Mutations in a minibinder against the FaeA-like protein

The target was the FaeA-like protein of Enterobacteriaceae.

Target sequence: MRSQPDCYEKIIRFMEERNASISPLKTREIADGCEMSVYLALYYLRELHRQHIVEPDRSGKGSAIYWHLVN

Starting binder sequence: SIFEERIKREIRRILRELGTYSPEMEEKGLDYFEEVLLRFYERNGVKAEGEEELEREGNENLDIIVRDLREAIEENQ

Here is the predicted structure of the unmutated complex.
């Protein structure tokens, strides 16, 4: 059985490995790197945001959402 | 996933109805989908215990998601 902590850990580890506190990552980059659908990755990114672990960078209307790690 | 492919088909249909279809516009539609989906999660307080439950939430609310997606696409034409 796959648990939710595994998915959270996958995202955080991927973002750490890509130095996402300095170089924000697109939702699709995170999804692909963690072998998740965009739908699932976005759900977990929202939950990580609620916990103040990541922040979205809303760079404009009609553009991809970028995410960075909070230090 | 089956849900994501259905959303892509809806984006293509919307763009063709507007007469603005292009591969570039479809990609922008997917960006709008991300924002629509994030708002849907926030508005409805979505909590899921796994992929199956999350996909079910999306499918059960597909009409609302597609309506909001259409509005977003139309407003940015």
């Amino acid at each position: 059985m796959r648990s939710q902590p595994d998915c959270y850990e996958k995202i955080i580890r991927f973002m750490e490995e890509r130095n996402a506190s300095i170089s924000p990552l697109k939702t699709r980059e995170i999804a692909d790197g963690c072998e998740m659908s965009v739908y699932l990755a976005l759900y977990y990114l929202r939950e990580l945001h609620r916990q103040h672990i990541v922040e979205p960078d809303r760079s404009g209307k009609g553009s991809a959402i970028y995410w960075h790690l909070v230090n | 996933s089956i849900f994501e492919e259905r959303i892509k088909r809806e984006i293509r249909r919307i763009l063709r109805e507007l007469g603005t279809y292009s591969p570039e516009m479809e990609e922008k539609g997917l960006d709008y989908f991300e924002e629509v989906l994030l708002r849907f999660y926030e508005r409805n307080g979505v909590k899921a215990e796994g992929e199956e439950e999350l996909e079910r939430e999306g499918n059960e609310n597909l009409d609302i998601i597609v309506r909001d997606l259409r509005e977003a696409i139309e407003e940015n034409q």

All structures and binding effects described here were computed, not measured.

Round 1 changed glutamate 4 to methionine in binder helix 1, which was predicted to improve binding and became the baseline. The glutamate had rested against target Ser37 and hydrogen-bonded to the backbone of Val38 and Tyr39, whereas methionine lay against Tyr39. A flexible nonpolar chain may suit this aromatic surface better than a charge that must shed water to bind.

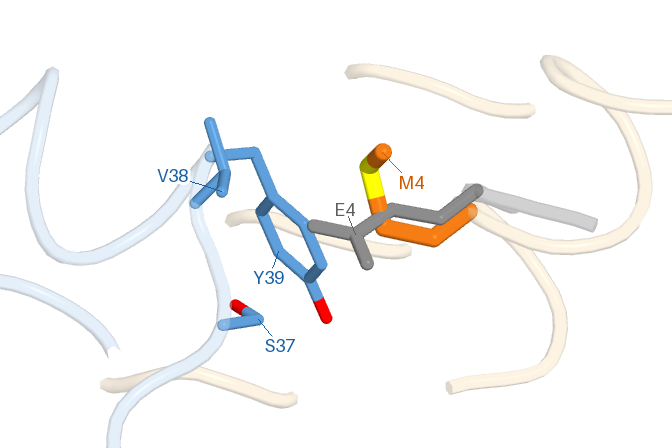
Glutamate 4 (gray) to methionine (orange), with target Ser37, Val38 and Tyr39 in blue. Only one of the repeated predictions is pictured each time, with dashes for its possible hydrogen bonds; some don't hold up in repeat predictions, and the text doesn't count them.

Round 2, glutamate 52 to lysine in helix 3, was computed to be unfavorable and was dropped. Neither residue made steady contact with the target. Elsewhere, binder Val46 gained a backbone hydrogen bond to target Arg46, while contacts with target Gln4, Arg46 and Arg58 were lost. The charge reversal presumably acted indirectly.

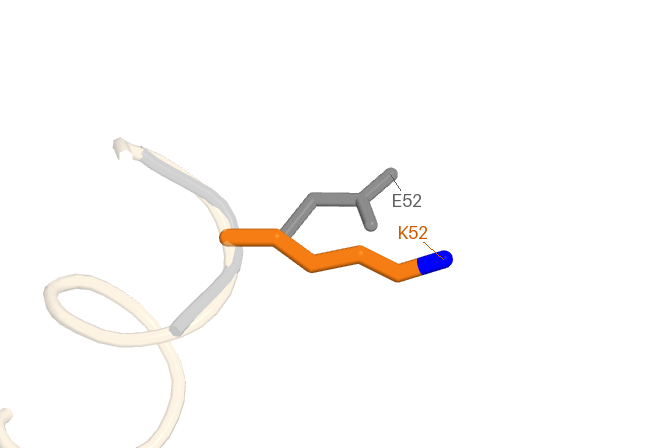
Glutamate 52 to lysine, with no target residue near enough to draw.

In round 3, glutamate 51 to isoleucine in helix 3 was predicted to impair binding, so the baseline stood. Glutamate had hydrogen-bonded to target Ser37 and Tyr39 while touching Leu40. Isoleucine kept Leu40 and reached target Arg2, but its side chain cannot form hydrogen bonds, which probably mattered.

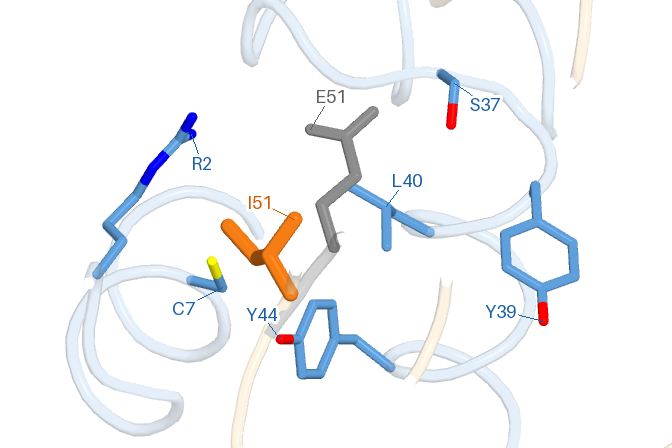
Glutamate 51 to isoleucine, with target residues including Arg2, Ser37, Tyr39 and Leu40.

Round 4 took tyrosine 32 to leucine in helix 2, was predicted to be neutral, and was not kept. Both side chains sat against target Gly62, suggesting that this loop contact did not need an aromatic ring.

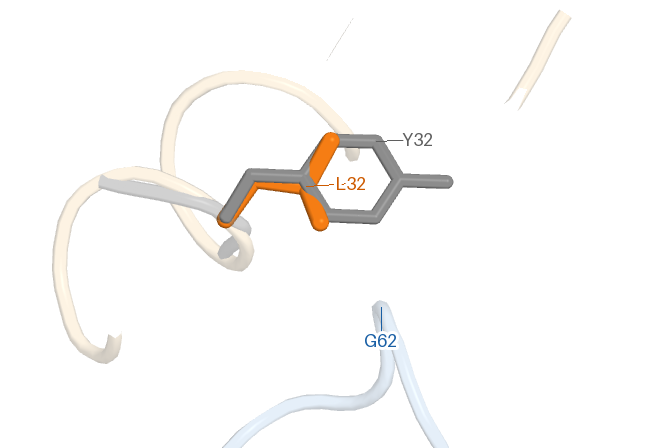
Tyrosine 32 to leucine, beside target Gly62.

With glutamate 57 to isoleucine in helix 3, the round 5 design was expected to be a much stronger binder, and the mutation joined Met4 in the baseline. Neither residue touched the target steadily, although binder Tyr41 and Val46 gained backbone hydrogen bonds to target Arg46. Isoleucine may have settled the binder's own helices into a better arrangement. The contacts alone did not explain so large a gain, as the Val46 bond had also appeared in round 2.

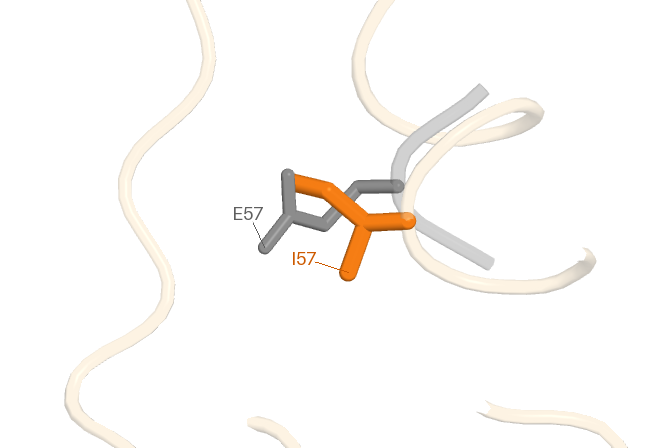
Glutamate 57 to isoleucine, with no target residue within drawing distance.

Round 6 changed glutamate 51 to methionine, giving a design that was less likely to bind, by the model, and was set aside. Methionine touched target Cys7 and Leu40 but gave up the hydrogen bonds to Ser37 and Tyr39, and binder Glu34 lost its salt bridge to target Arg28. As with isoleucine here, nonpolar contact seemed a poor substitute for a polar tip.

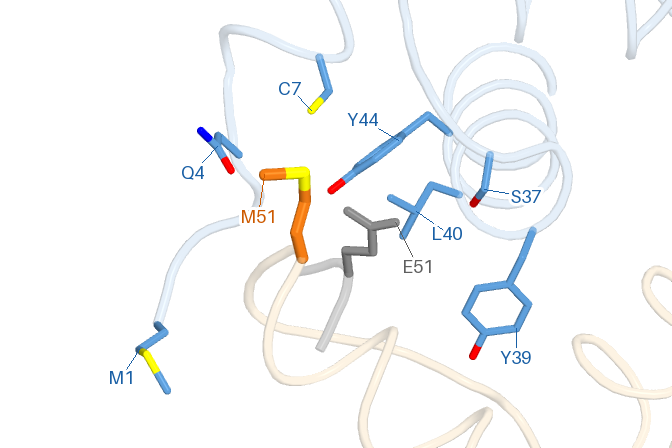
Glutamate 51 to methionine, with target residues including Cys7, Ser37, Tyr39 and Leu40.

Glutamate 55 to valine in helix 3, round 7, was predicted to be harmless but no improvement, and the baseline stayed. Valine still leaned on target Tyr39, without glutamate's hydrogen bond. Binder Glu51 also lost its bond to that tyrosine, while the backbone at binder Leu54 and Gly58 gained bonds to it, perhaps in compensation.

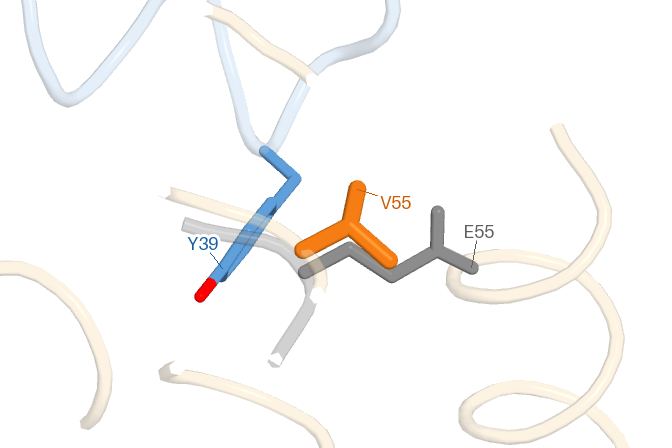
Glutamate 55 to valine, beside target Tyr39.

Round 8, glutamate 51 to proline, was computed to be strongly unfavorable and was discarded. Proline met target Leu40 and Tyr43 without bonding to Ser37 or Tyr39, and contacts shifted as far away as binder helix 2. Its rigid ring may have disturbed the pose as well as removing the polar group that every replacement at this position lacked.

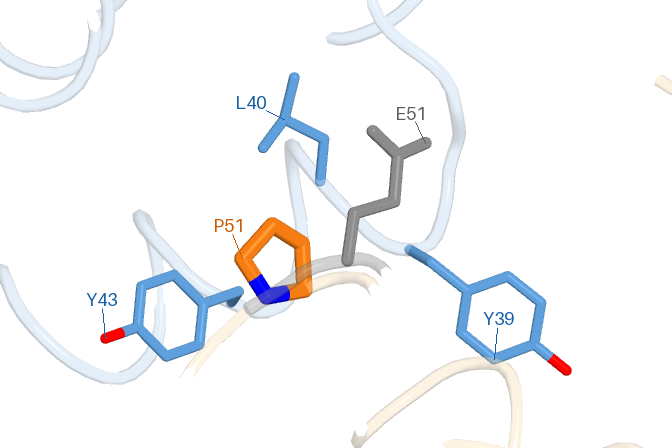
Glutamate 51 to proline, with the old binder laid onto the new pose, near target Tyr39, Leu40 and Tyr43.

In round 9, leucine 54 to tyrosine in helix 3 made the design far less likely to bind, by the model, and was rejected. Leucine had nestled among target Tyr39, Leu40 and Tyr43. The mutant could not be placed reliably on the target, so its contacts were unknown. A larger ring bearing a hydroxyl plausibly did not fit this nonpolar patch.

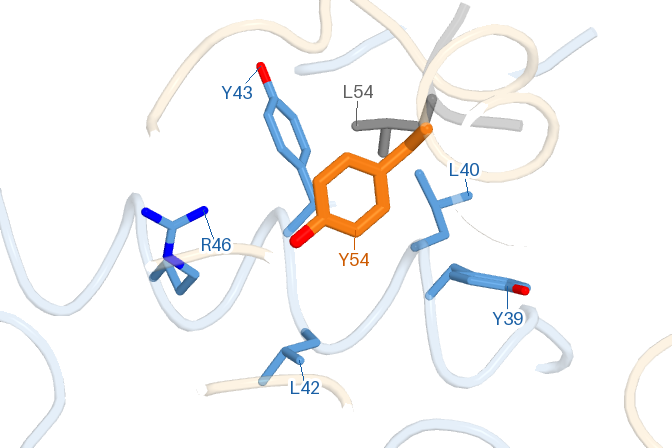
Leucine 54 to tyrosine, with target Tyr39, Leu40, Leu42, Tyr43 and Arg46.

Round 10 changed methionine 4 to phenylalanine; the result was expected to be a weaker binder, and methionine stayed. Phenylalanine only grazed target Tyr39, against which methionine had packed, although binder Ser1 gained a hydrogen bond to it. Shape and flexibility therefore seemed to matter here beyond simple hydrophobicity.

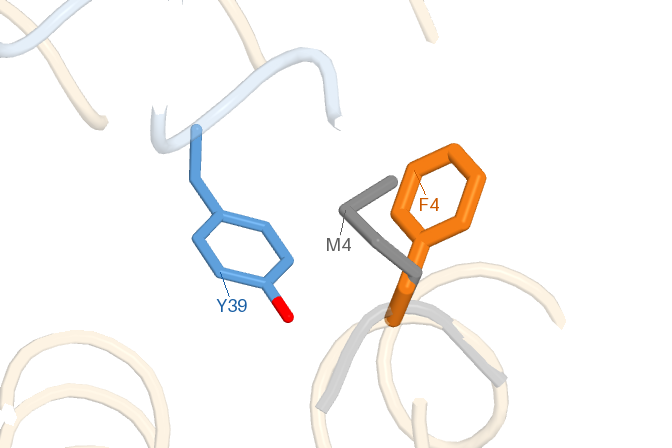
Methionine 4 to phenylalanine, beside target Tyr39.

Tyrosine 32 to threonine, in round 11, was computed to make little difference and was not adopted. The short threonine scarcely reached target Gly62, on which tyrosine had rested. Together with the leucine result, this suggested that the contact contributed little.

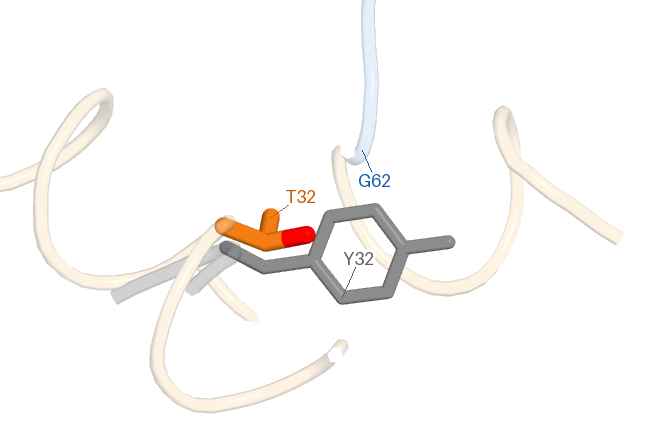
Tyrosine 32 to threonine, beside target Gly62.

Round 12 took glutamate 35 to valine in helix 2 and was predicted to be neutral, leaving the baseline in place. A salt bridge to target Arg58 gave way to nonpolar contact with target Ile65. Either the exchange was even or the ion pair was worth little, as is common near solvent.

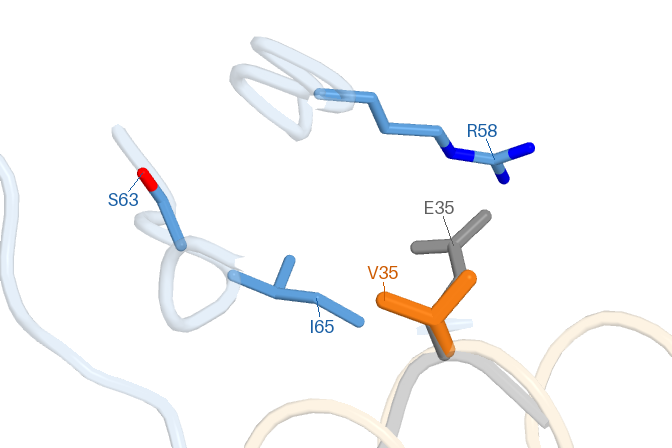
Glutamate 35 to valine, with target Arg58, Ser63 and Ile65.

In round 13, glutamate 35 to glutamine left the design about as likely to bind, by the model, and was not retained. The uncharged amide lost the bridge to target Arg58, but hydrogen-bonded to the backbone of Ser63 and touched Ile65. A negative charge again appeared dispensable at this position.

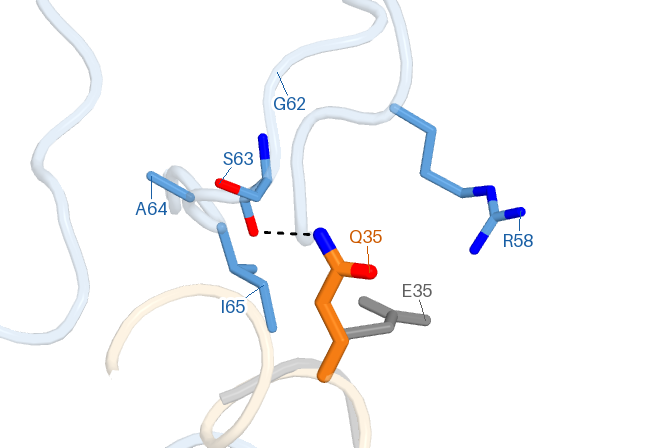
Glutamate 35 to glutamine, with target Arg58 and Gly62 through Ile65.

Round 14, glutamate 27 to aspartate in helix 2, was computed to be neutral, and glutamate remained. The shorter acid preserved the salt bridge to target Arg28 but lost a backbone hydrogen bond to it. That bond and the extra reach seemed unimportant.

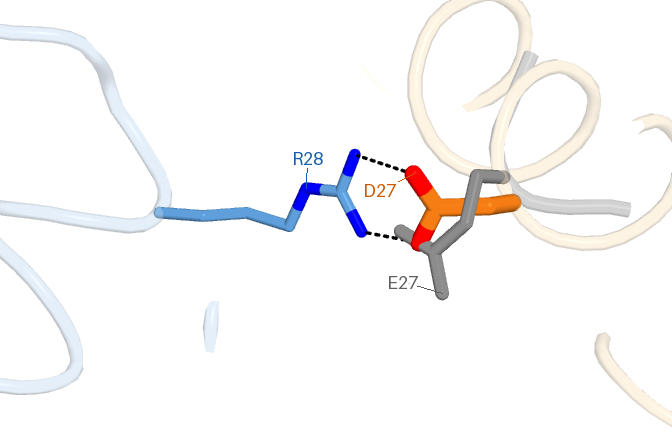
Glutamate 27 to aspartate, beside target Arg28.

Round 15 changed alanine 48 to phenylalanine in the binder loop before helix 3, which was predicted to be very harmful and was dropped. Phenylalanine kept the backbone hydrogen bond to target Tyr43 and added packing against Gln4, Leu40, Tyr43 and Tyr44. However, target Tyr39 lost its contact with binder Ser1 and its hydrogen bond with Glu51. The bulky ring may have wedged the surfaces out of their best fit, despite the added contact.

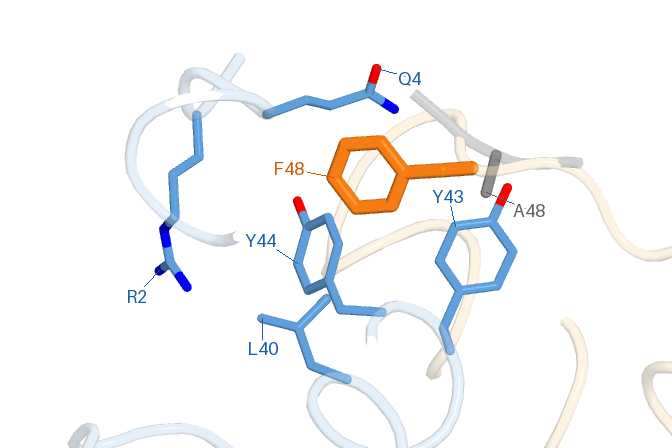
Alanine 48 to phenylalanine, with target Arg2, Gln4, Leu40, Tyr43 and Tyr44.

In round 16, leucine 38 to glutamate in helix 2 was predicted to impair binding and was not kept. Leucine had fitted against target Arg46, Arg58, Ile65 and Trp67. Glutamate formed salt bridges with both arginines but left Ile65 and Trp67, and binder Tyr41 and Val46 lost their backbone bonds to Arg46. Despite its positive charges, this site apparently preferred a nonpolar occupant.

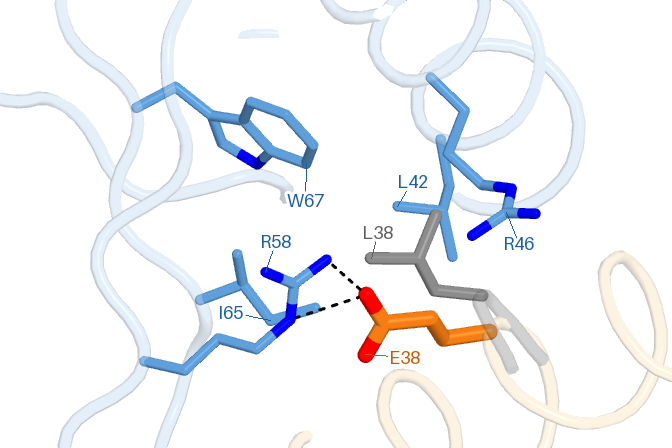
Leucine 38 to glutamate, with target Leu42, Arg46, Arg58, Ile65 and Trp67.

The best design overall was the round 5 baseline, carrying glutamate 4 to methionine and glutamate 57 to isoleucine. Its interface was confidently modelled, and it was expected to be a much stronger binder than the starting design.

Final binder sequence: SIFMERIKREIRRILRELGTYSPEMEEKGLDYFEEVLLRFYERNGVKAEGEEELERIGNENLDIIVRDLREAIEENQ

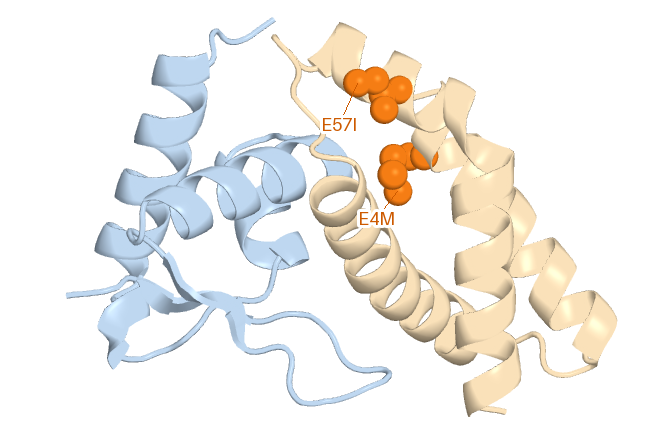
The whole final complex, with the target pale blue, the binder pale orange, and the changed side chains Met4 and Ile57 as orange spheres.

Taken together, the predictions favored a binder that surrounded target Tyr39, Leu40 and Tyr43 with closely fitting side chains: flexible methionine at position 4, small alanine at 48, hydrogen-bonding glutamate at 51 and leucine at 54. They also favored nonpolar leucine at 38, facing target Ile65 and Trp67, and isoleucine over glutamate at 57, away from direct contact. Binder Phe3, Glu34, Leu37 and Tyr41 helped form the modelled interface but were never varied, while positions 27, 32, 35 and 55 tolerated the replacements tried.

The predictions argued against large aromatic rings at binder positions 4, 48 and 54, nonpolar residues or proline at 51, an acid at 38 and lysine at 52. They did not reliably reward extra packing or new salt bridges when these came at the expense of the existing fit.